The target is a DUF3293 domain-containing protein from Motilimonas pumila, and the sequence used may be just one domain of it.

Target sequence: MLSKLQQNLWQLYQSTVFEWQSSSPDFDDFAIITAHNPRGNVCCAEENMLLHQQFLQELLLGDLRFAPIVGCAPDNSHRELSLAVACDLPYALELARRWQQNAIYWVAQNQLYLYSVLISMPRA

Starting nanobody, numbered sequentially along the chain: EVQLVESGGGLVQAGGSLGLSCSASGLTFGTAVDGWYRQAPGKQREFVARILTSGSTYYADTVKGRFTISRDNAKNTVYLQMNSLKPEDTAVYYCSSNVNRFLEYWGQGTLVTVSS

In silico complex, binder last:
């Protein structure tokens, strides 16, 4: 179902550790979504920053509550600017599709879930 | 209530060694991603070392080969052994535990001053 590249990306997503860039917000349920590297295609730093700024602007214009968070590889070799977005899961999935993300994280009841968006995932 | 408490900070000469420890209550090290960060005056907090639930360890490039992170599950304590210290290692050192990979807990910090 997944290509070897997609399997490697999924493993990377499962090992990501998050660092809040502000005080952690008082959100009940939220999604963690990045605009970096659409479809998993690695972009240069300038393009990713532009995508992030456009994503931030969309959330601002939509009057959504959000907070900055960074997804980090365990060895800190890779860091991805992301936004924690206070919304329901259906909205988060729609947002992720629009921003061409392979997957997003969902947080509910202090549990972190990984949801596939553009890719089909094996169970577990 | 979760509480992380660092200890072992102090003044040390360049080239010397210092060991830090971090005790936890309200959470269990080793069930999370545990680590050390530091913040020098006027600078952003930076990653120093991390130990995963598997026991795998990772270090910032600036400390590789000089610092060692370890965990004692029986004492619920995480350690940072710092060797070959340099003046640029001067900072407040914070212990952290990242429960479920997103829920951060922090200690109050311990000051390490390295004099030349």
């Amino acid at each position: 179902m997944l290509s070897k590249l997609q399997q490697n990306l999924w493993q990377l997503y499962q090992s990501t550790v998050f660092e809040w860039q502000s005080s952690s917000p008082d959100f009940d349920d939220f999604a963690i979504i990045t605009a970096h590297n659409p479809r998993g295609n690695v972009c240069c730093a300038e393009e990713n920053m532009l995508l992030h700024q456009q994503f931030l602007q969309e959330l601002l214009l939509g009057d959504l509550r959000f907070a900055p968070i960074v997804g980090c590889a365990p060895d800190n070799s890779h860091r991805e600017l992301s936004l924690a977005v206070a919304c329901d899961l259906p909205y988060a999935l729609e947002l992720a599709r629009r921003w061409q993300q392979n997957a997003i994280y969902w947080v509910a009841q202090n549990q972190l879930y990984l949801y596939s968006v553009l890719i089909s995932m094996p169970r577990a | 209530e979760v509480q992380l408490v660092e200890s072992g900070g102090g003044l040390v000469q360049a080239g010397g060694s210092l060991g830090l420890s971090c005790s936890a209550s309200g959470l269990t090290f080793g069930t999370a991603v545990d680590g050390w960060y530091r913040q020098a005056p006027g600078k952003q907090r930076e990653f120093v070392a991390r130990i995963l639930t598997s026991g795998s360890t990772y270090y910032a490039d600036t400390v590789k080969g000089r610092f060692t992170i370890s965990r004692d599950n029986a004492k619920n304590t995480v350690y940072l052994q710092m060797n070959s210290l340099k003046p640029e290692d001067t900072a407040v050192y914070y212990c952290s535990s990242n429960v479920n990979r997103f829920l951060e807990y922090w200690g109050q910090g311990t000051l390490v001053t390295v004099s030349s």

All structures here are predicted, and every verdict on binding is computed from them rather than measured.

## Round 1: Y58F/L103R

The binder's Y58, in CDR2, rests against target P74 and D75, while L103, in CDR3, only grazes target N110. With Y58F/L103R, the design ranks better and becomes the parent sequence.

F58 keeps both contacts, so the tyrosine hydroxyl appears dispensable. R103 hydrogen-bonds to N110, and nearby the binder's F102 picks up target Q111 as E104 stops packing against target W20. The new hydrogen bond is a plausible source of the gain, though the two substitutions are not tested separately.

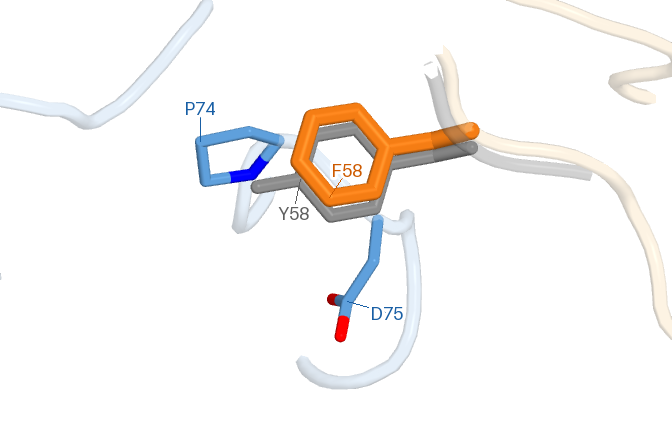
Y58F beside target P74 and D75, with the old side chain in gray, the new one in orange and target residues in blue. These views use one predicted model apiece and draw its polar contacts as dashes; the text counts only contacts that most of the models share.

## Round 2: F58L/R103Q

F58L/R103Q changes the same two binder positions, replacing the ring against target P74 and D75 and the arginine bonded to N110. Predicted binding is sharply reduced, and the parent sequence stays.

The variant has no reliable docked position. Leucine lacks a flat face to lay against proline, and glutamine is shorter than arginine and uncharged. Either could matter.

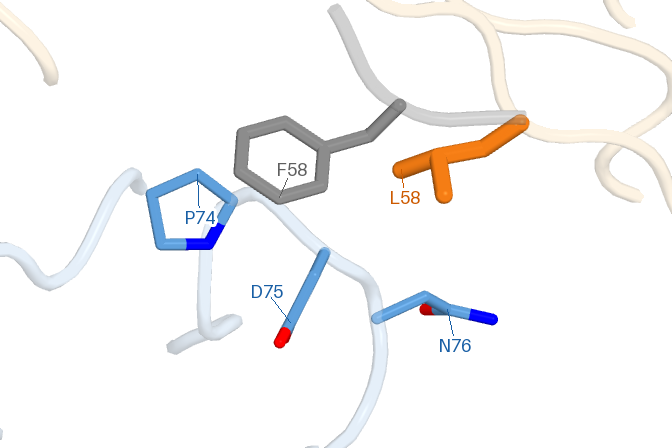
F58L with target P74, D75 and N76.

## Round 3: R103P/E104D

The binder's R103 bonds to target N110, and its neighbor E104 lies against target E19 and hydrogen-bonds to the W20 backbone. R103P/E104D ranks far worse and is dropped.

No convincing complex emerges. Proline may bend CDR3 out of shape as well as removing the bond to N110, and the shorter aspartate may not reach W20.

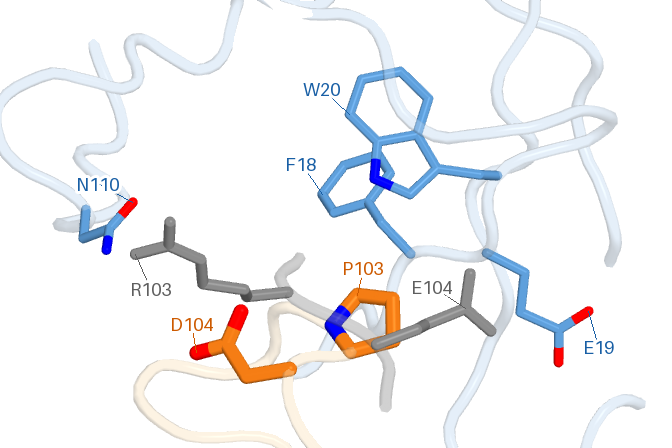
R103P/E104D with target F18, E19, W20 and N110.

## Round 4: R50F

R50F replaces a CDR2 arginine that forms a salt bridge with target E19, hydrogen-bonds to the backbone of A73 and P74, and packs against P74. Predicted affinity falls steeply, so R50 stays.

The model cannot place this variant with confidence. Phenylalanine could in principle cover a proline, but it offers neither a positive charge nor hydrogen-bond donors. Since this is a single substitution, it argues directly that the site depends on arginine's polar network.

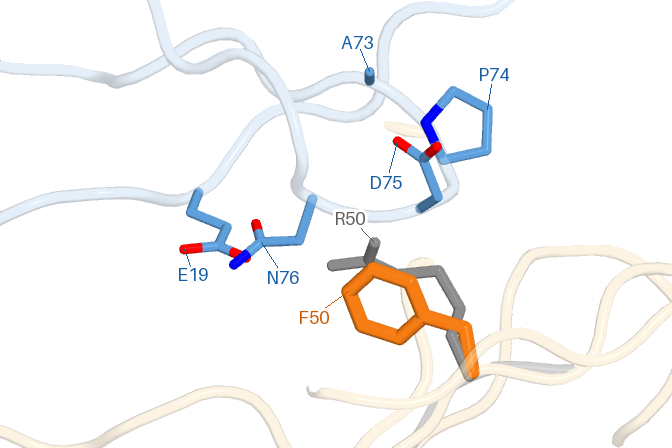
R50F, laid onto the earlier design's pose, with target E19, A73, P74, D75 and N76.

## Round 5: N98Y/R103Y

In CDR3, N98 touches target V17 and hydrogen-bonds to the F18 backbone, while R103 bonds to target N110. N98Y/R103Y is predicted to weaken binding greatly, and neither tyrosine is kept.

The binding mode becomes uncertain. A long aromatic side chain may be a poor fit where a compact asparagine meets the target's backbone, but the change at 103 could also be responsible.

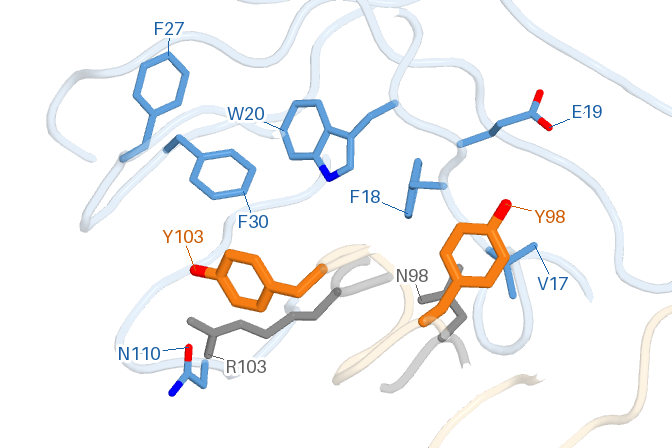
N98Y/R103Y with target V17, F18, E19, W20, F27, F30 and N110.

## Round 6: L52M

L52M alters a CDR2 residue whose one steady partner is target P74. Predicted binding is improved, and M52 joins the parent sequence.

Methionine packs against the same proline, so the contacts alone don't explain the gain. Its longer, unbranched side chain may settle more comfortably on this nonpolar surface.

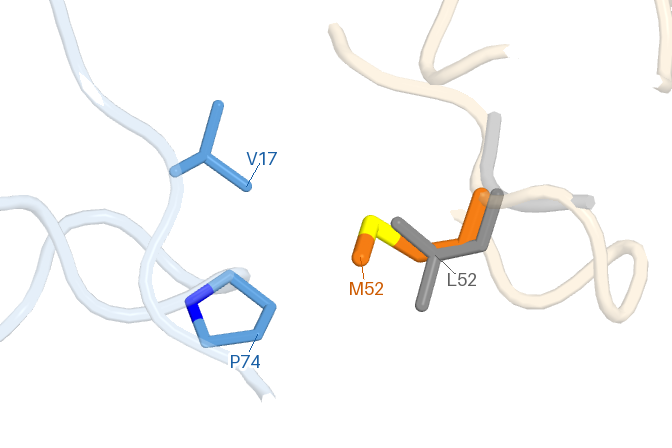
L52M with target V17 and P74.

## Round 7: N100P/R101I

The binder's N100 hydrogen-bonds to the backbone of target N110. R101 bonds to the backbone of target Q14 and T16, packs against L112, and pairs its own backbone with that of F18. N100P/R101I ranks much worse, leaving the parent sequence in place.

There is no dependable pose to inspect. Neither new side chain can form hydrogen bonds, and proline restricts the loop, so the pair probably undoes several attachments at once.

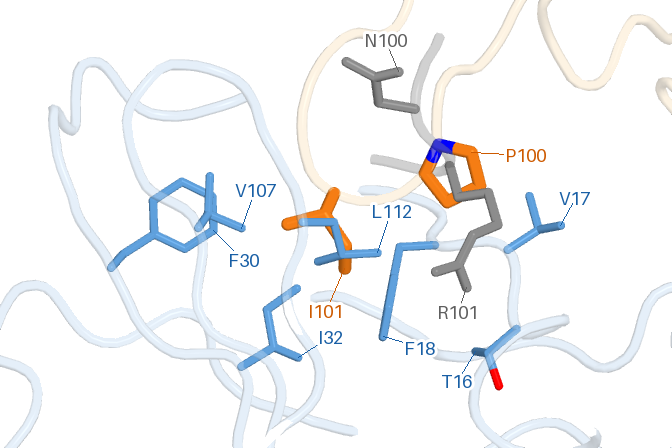
N100P/R101I, laid onto the earlier design's pose, with target T16, V17, F18, F30, I32, V107 and L112.

## Round 8: S54D

S54, in the binder's CDR2, makes no lasting contact with the target. After S54D, predicted binding is essentially unchanged, and the parent sequence keeps its serine.

The aspartate finds no partner either. Its charge probably sits too far from the target to help or hurt.

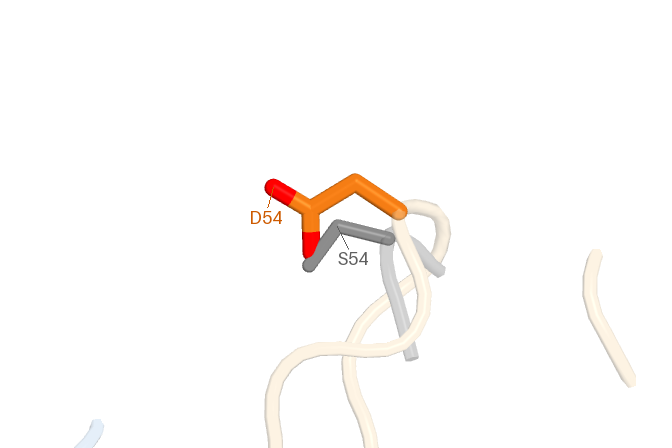
S54D, with no target residue close enough to be drawn.

## Round 9: N100L

N100L swaps the binder asparagine that bonds to the target's N110 backbone for a nonpolar residue of similar size. The design ranks worse and is set aside.

L100 still touches N110, but the hydrogen bond is gone, and the binder's F102 loses its contact with target Q111. Filling the space seems insufficient here: the polar bond may also help position the loop.

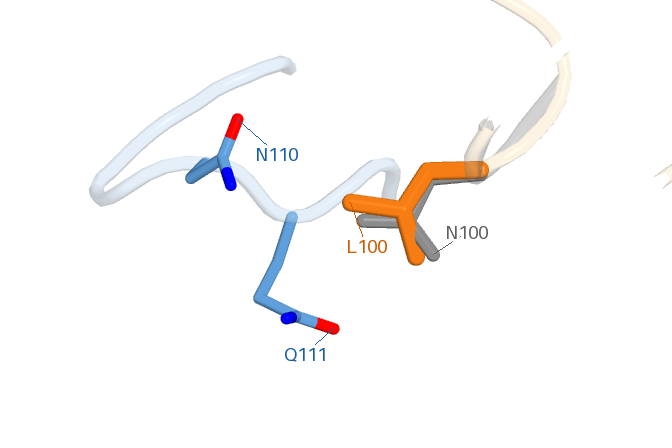
N100L with target N110 and Q111.

## Round 10: R50F/R103F

R50F/R103F replaces two binder arginines. R50 holds target E19 and the backbone of A73 and P74, whereas R103 only brushes N110 in the current parent's model. Predicted affinity falls a long way, and both arginines stay.

The variant does not dock convincingly. R50F had that effect alone in round 4, so this result says little about phenylalanine at 103.

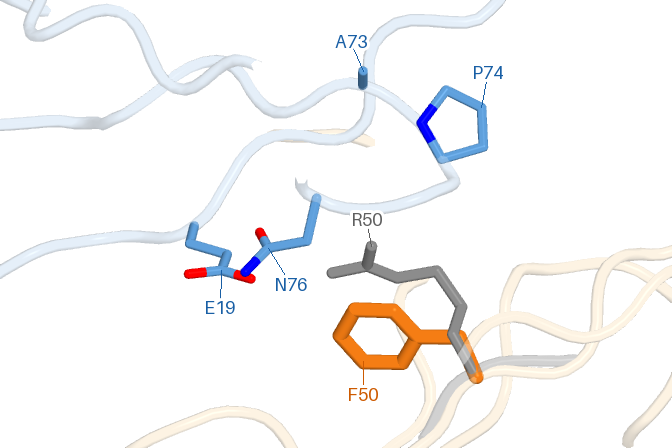
R50F, laid onto the earlier design's pose, with target E19, A73, P74 and N76.

## Round 11: N100W/F102S

The binder's N100 bonds to the target's N110 backbone. F102 nestles among target F30, V107, N110, Q111 and L112, and its backbone hydrogen-bonds to W20. N100W/F102S is predicted to weaken binding severely and is discarded.

No well-defined complex is found. Serine would leave a largely hydrophobic pocket unfilled, while tryptophan puts bulk in place of a small polar contact. Both are plausible costs.

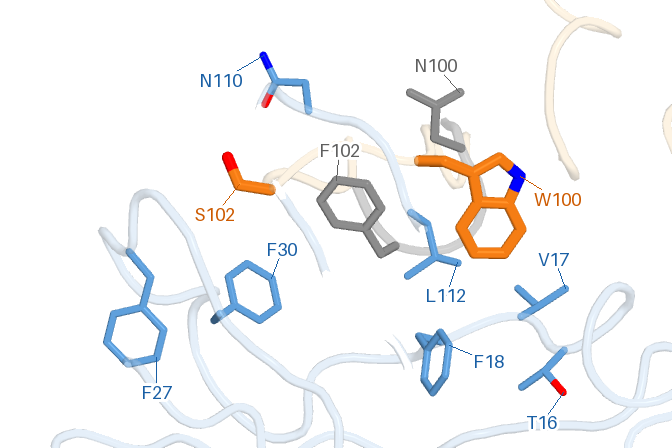
N100W/F102S, laid onto the earlier design's pose, with target T16, V17, F18, F27, F30, N110 and L112.

## Round 12: A32N/D34N

A32N/D34N changes two CDR1 residues, neither in steady contact with the target. The design ranks better, and both asparagines enter the parent sequence.

Neither new residue gains a steady partner, so direct contacts offer no explanation. The pair flanks the binder's V33, which touches target V17, and might influence how that loop sits. Removing a negative charge might also suit a site containing target E19 and D75. Both ideas are guesses.

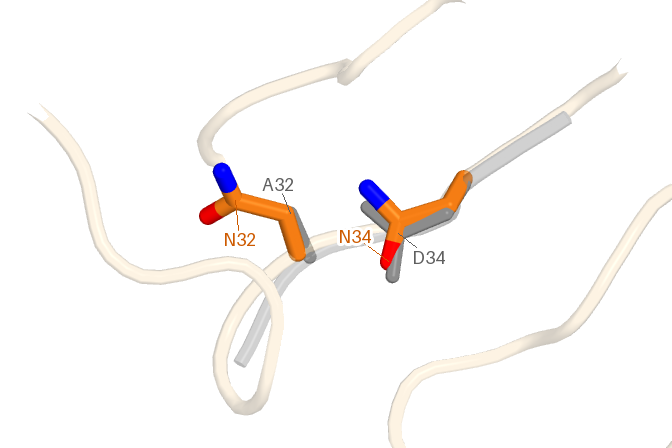
A32N/D34N, with no target residue close enough to be drawn.

## Round 13: R101E/E104F

The binder's R101 engages the backbone of target Q14, T16 and F18 and lies against L112. E104 touches target E19 and bonds to the W20 backbone. With R101E/E104F, predicted binding is greatly reduced, and the parent sequence stands.

E101 makes only glancing contact with F18. F104 packs against E19 and W20 and forms backbone hydrogen bonds with target S24. Elsewhere, the binder's W106 reaches target W20 and S22, and R50 touches V17. However, N100 and R103 both lose their bonds to N110, and F102 loses L112.

CDR3 appears to have shifted, and its new contacts don't compensate. Glutamate's inability to donate hydrogen bonds to backbone carbonyls is one likely cause, though F104 may contribute.

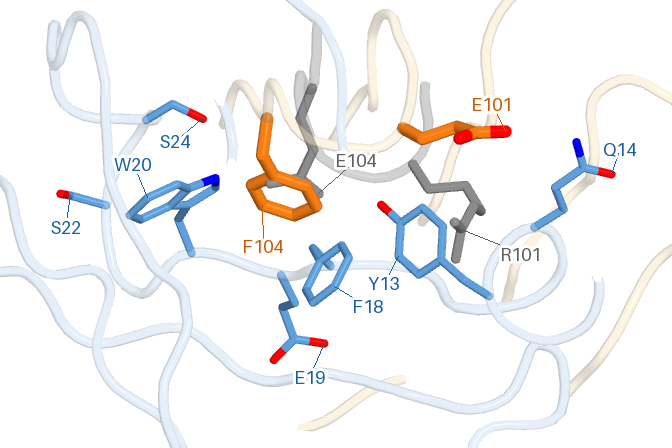
R101E/E104F with target Y13, Q14, F18, E19, W20, S22 and S24.

## Round 14: R50P/F102L

R50P/F102L alters the binder's link to target E19, A73 and P74, along with the ring surrounded by target F18, F30, V107, N110, Q111 and L112. It ranks far worse and is not carried forward.

The model settles on no trustworthy arrangement. Losing R50 could be enough, as round 4 suggests, so whether leucine can fill the F102 pocket remains open.

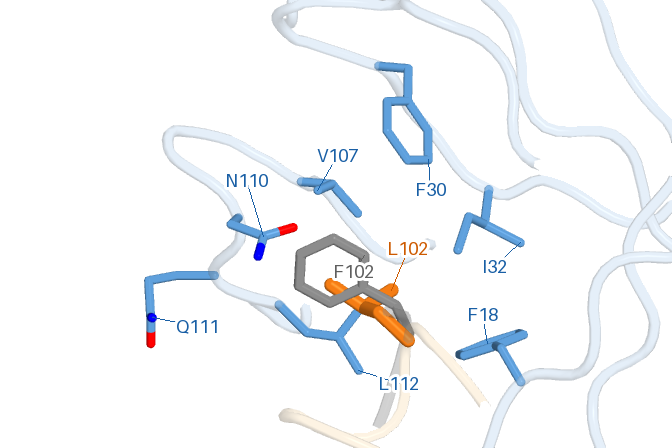
F102L with target F18, F30, I32, V107, N110, Q111 and L112.

## Round 15: M52V/R101H

In the current parent, M52 touches target V17 as well as P74, and R101 retains its contacts with target Q14, T16, F18 and L112. Predicted affinity falls sharply with M52V/R101H, so both are rejected.

V52 loses V17 and scarcely reaches P74. H101 preserves the contacts with T16, F18 and L112 but loses the hydrogen bond to Q14. Both replacements are shorter, which suggests that reach matters at one or both positions.

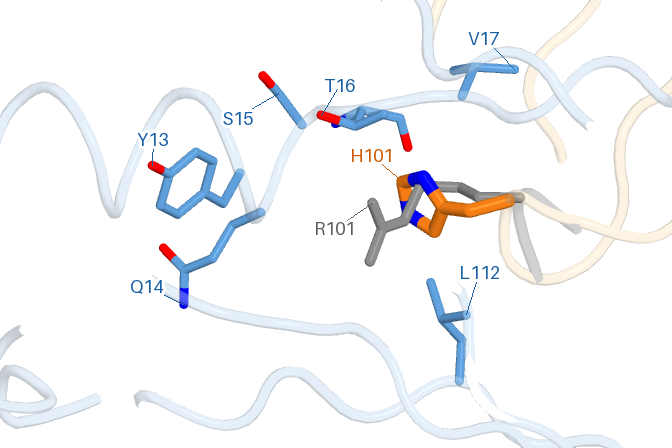
R101H with target Y13, Q14, S15, T16, V17 and L112.

## Round 16: N98D

N98D puts a carboxylate in place of the binder amide that touches target V17 and bonds to the F18 backbone. The substitution is predicted to weaken binding substantially, and N98 stays.

D98 still packs against V17, but the hydrogen bond disappears. The two residues have nearly the same shape, so chemistry is the likely cause. Asparagine can donate a hydrogen bond to a backbone carbonyl, while charged aspartate cannot and may also be repelled by target E19.

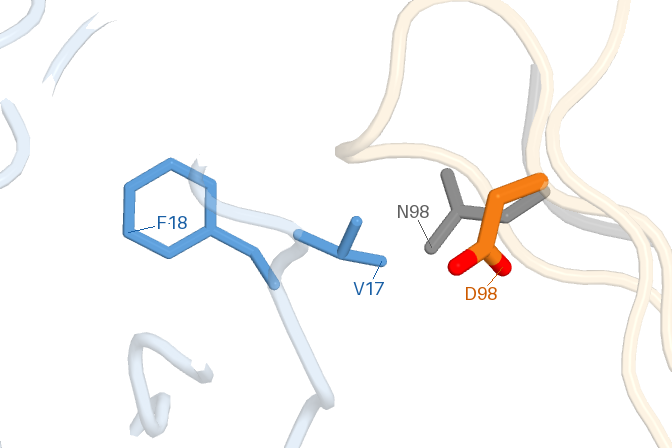
N98D with target V17 and F18.

## Round 17: M52L

M52L returns the binder position that spans target V17 and P74 to its starting residue. The design ranks worse, so methionine remains.

L52 keeps P74 but loses V17. This agrees with round 6 and suggests that methionine's extra length helps it cover the surface between the two.

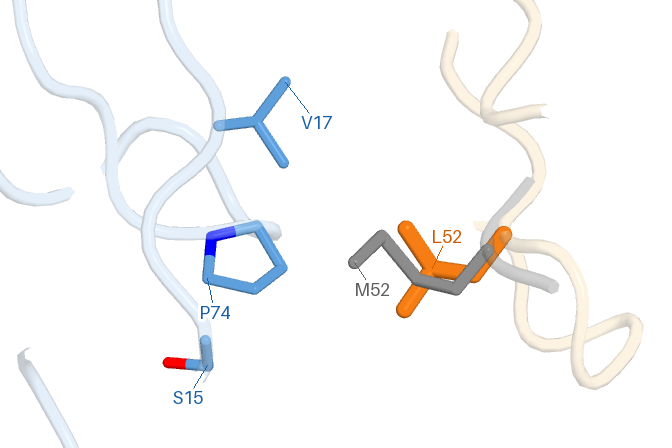
M52L with target S15, V17 and P74.

## Round 18: N98H

N98H places an imidazole ring where the binder's asparagine meets target V17 and the F18 backbone. Predicted binding is about the same, and the parent sequence is retained.

H98 keeps both interactions, although the binder's E104 no longer packs against target E19. Histidine can donate a hydrogen bond, so together with N98D this points to a need for a donor of modest size.

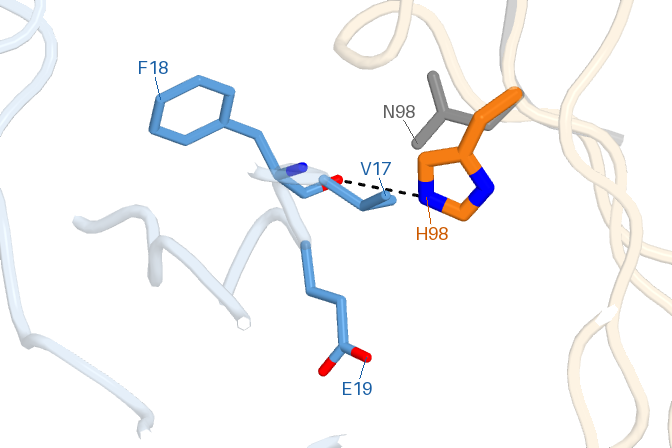
N98H with target V17, F18 and E19.

## The final design

The best design is the parent sequence from round 12, carrying A32N/D34N/L52M/Y58F/L103R. It ranks far better than the starting nanobody, and its predicted interface is moderately confident.

Final sequence: EVQLVESGGGLVQAGGSLGLSCSASGLTFGTNVNGWYRQAPGKQREFVARIMTSGSTFYADTVKGRFTISRDNAKNTVYLQMNSLKPEDTAVYYCSSNVNRFREYWGQGTLVTVSS

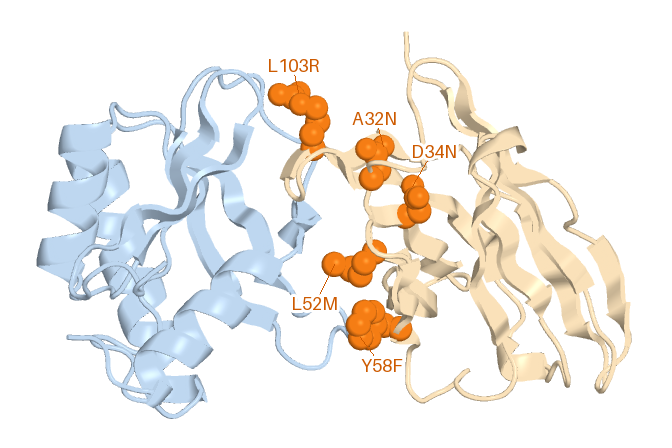
The final complex, with the target in pale blue, the binder in pale orange and side chains that differ from the start as orange spheres.

## What this target wants from a binder

The predictions favor a CDR3 that hydrogen-bonds to the target's exposed backbone. Binder position 98 needs a compact donor for target F18, either asparagine or histidine, and position 100 does better with asparagine than leucine against target N110. R101 reaches the backbone of target Q14 and T16, F102 fills the hydrophobic pocket around target F18, F30, V107 and L112, and E104 bonds to target W20. R103 can add a bond to N110. The case for these last four side chains is less direct, since they change only in pairs of substitutions.

On the CDR2 side, the models favor R50 to link target E19 with the backbone of A73 and P74, methionine at 52 to span target V17 and P74, and an aromatic ring at 58 against P74 and D75. The binder's V33, Y37 and F47 touch target V17, E19 and N76 respectively, but are untested. The N32/N34 pair is favored without any steady contact, and aspartate at 54 makes no clear difference.

The clearest things to avoid, according to the predictions, are losing R50, placing a negative charge at 98 and trading the hydrogen bond at 100 for nonpolar packing. Prolines within CDR3 and shorter side chains at 52, 101 and 102 also look risky, on evidence that comes mostly from paired substitutions.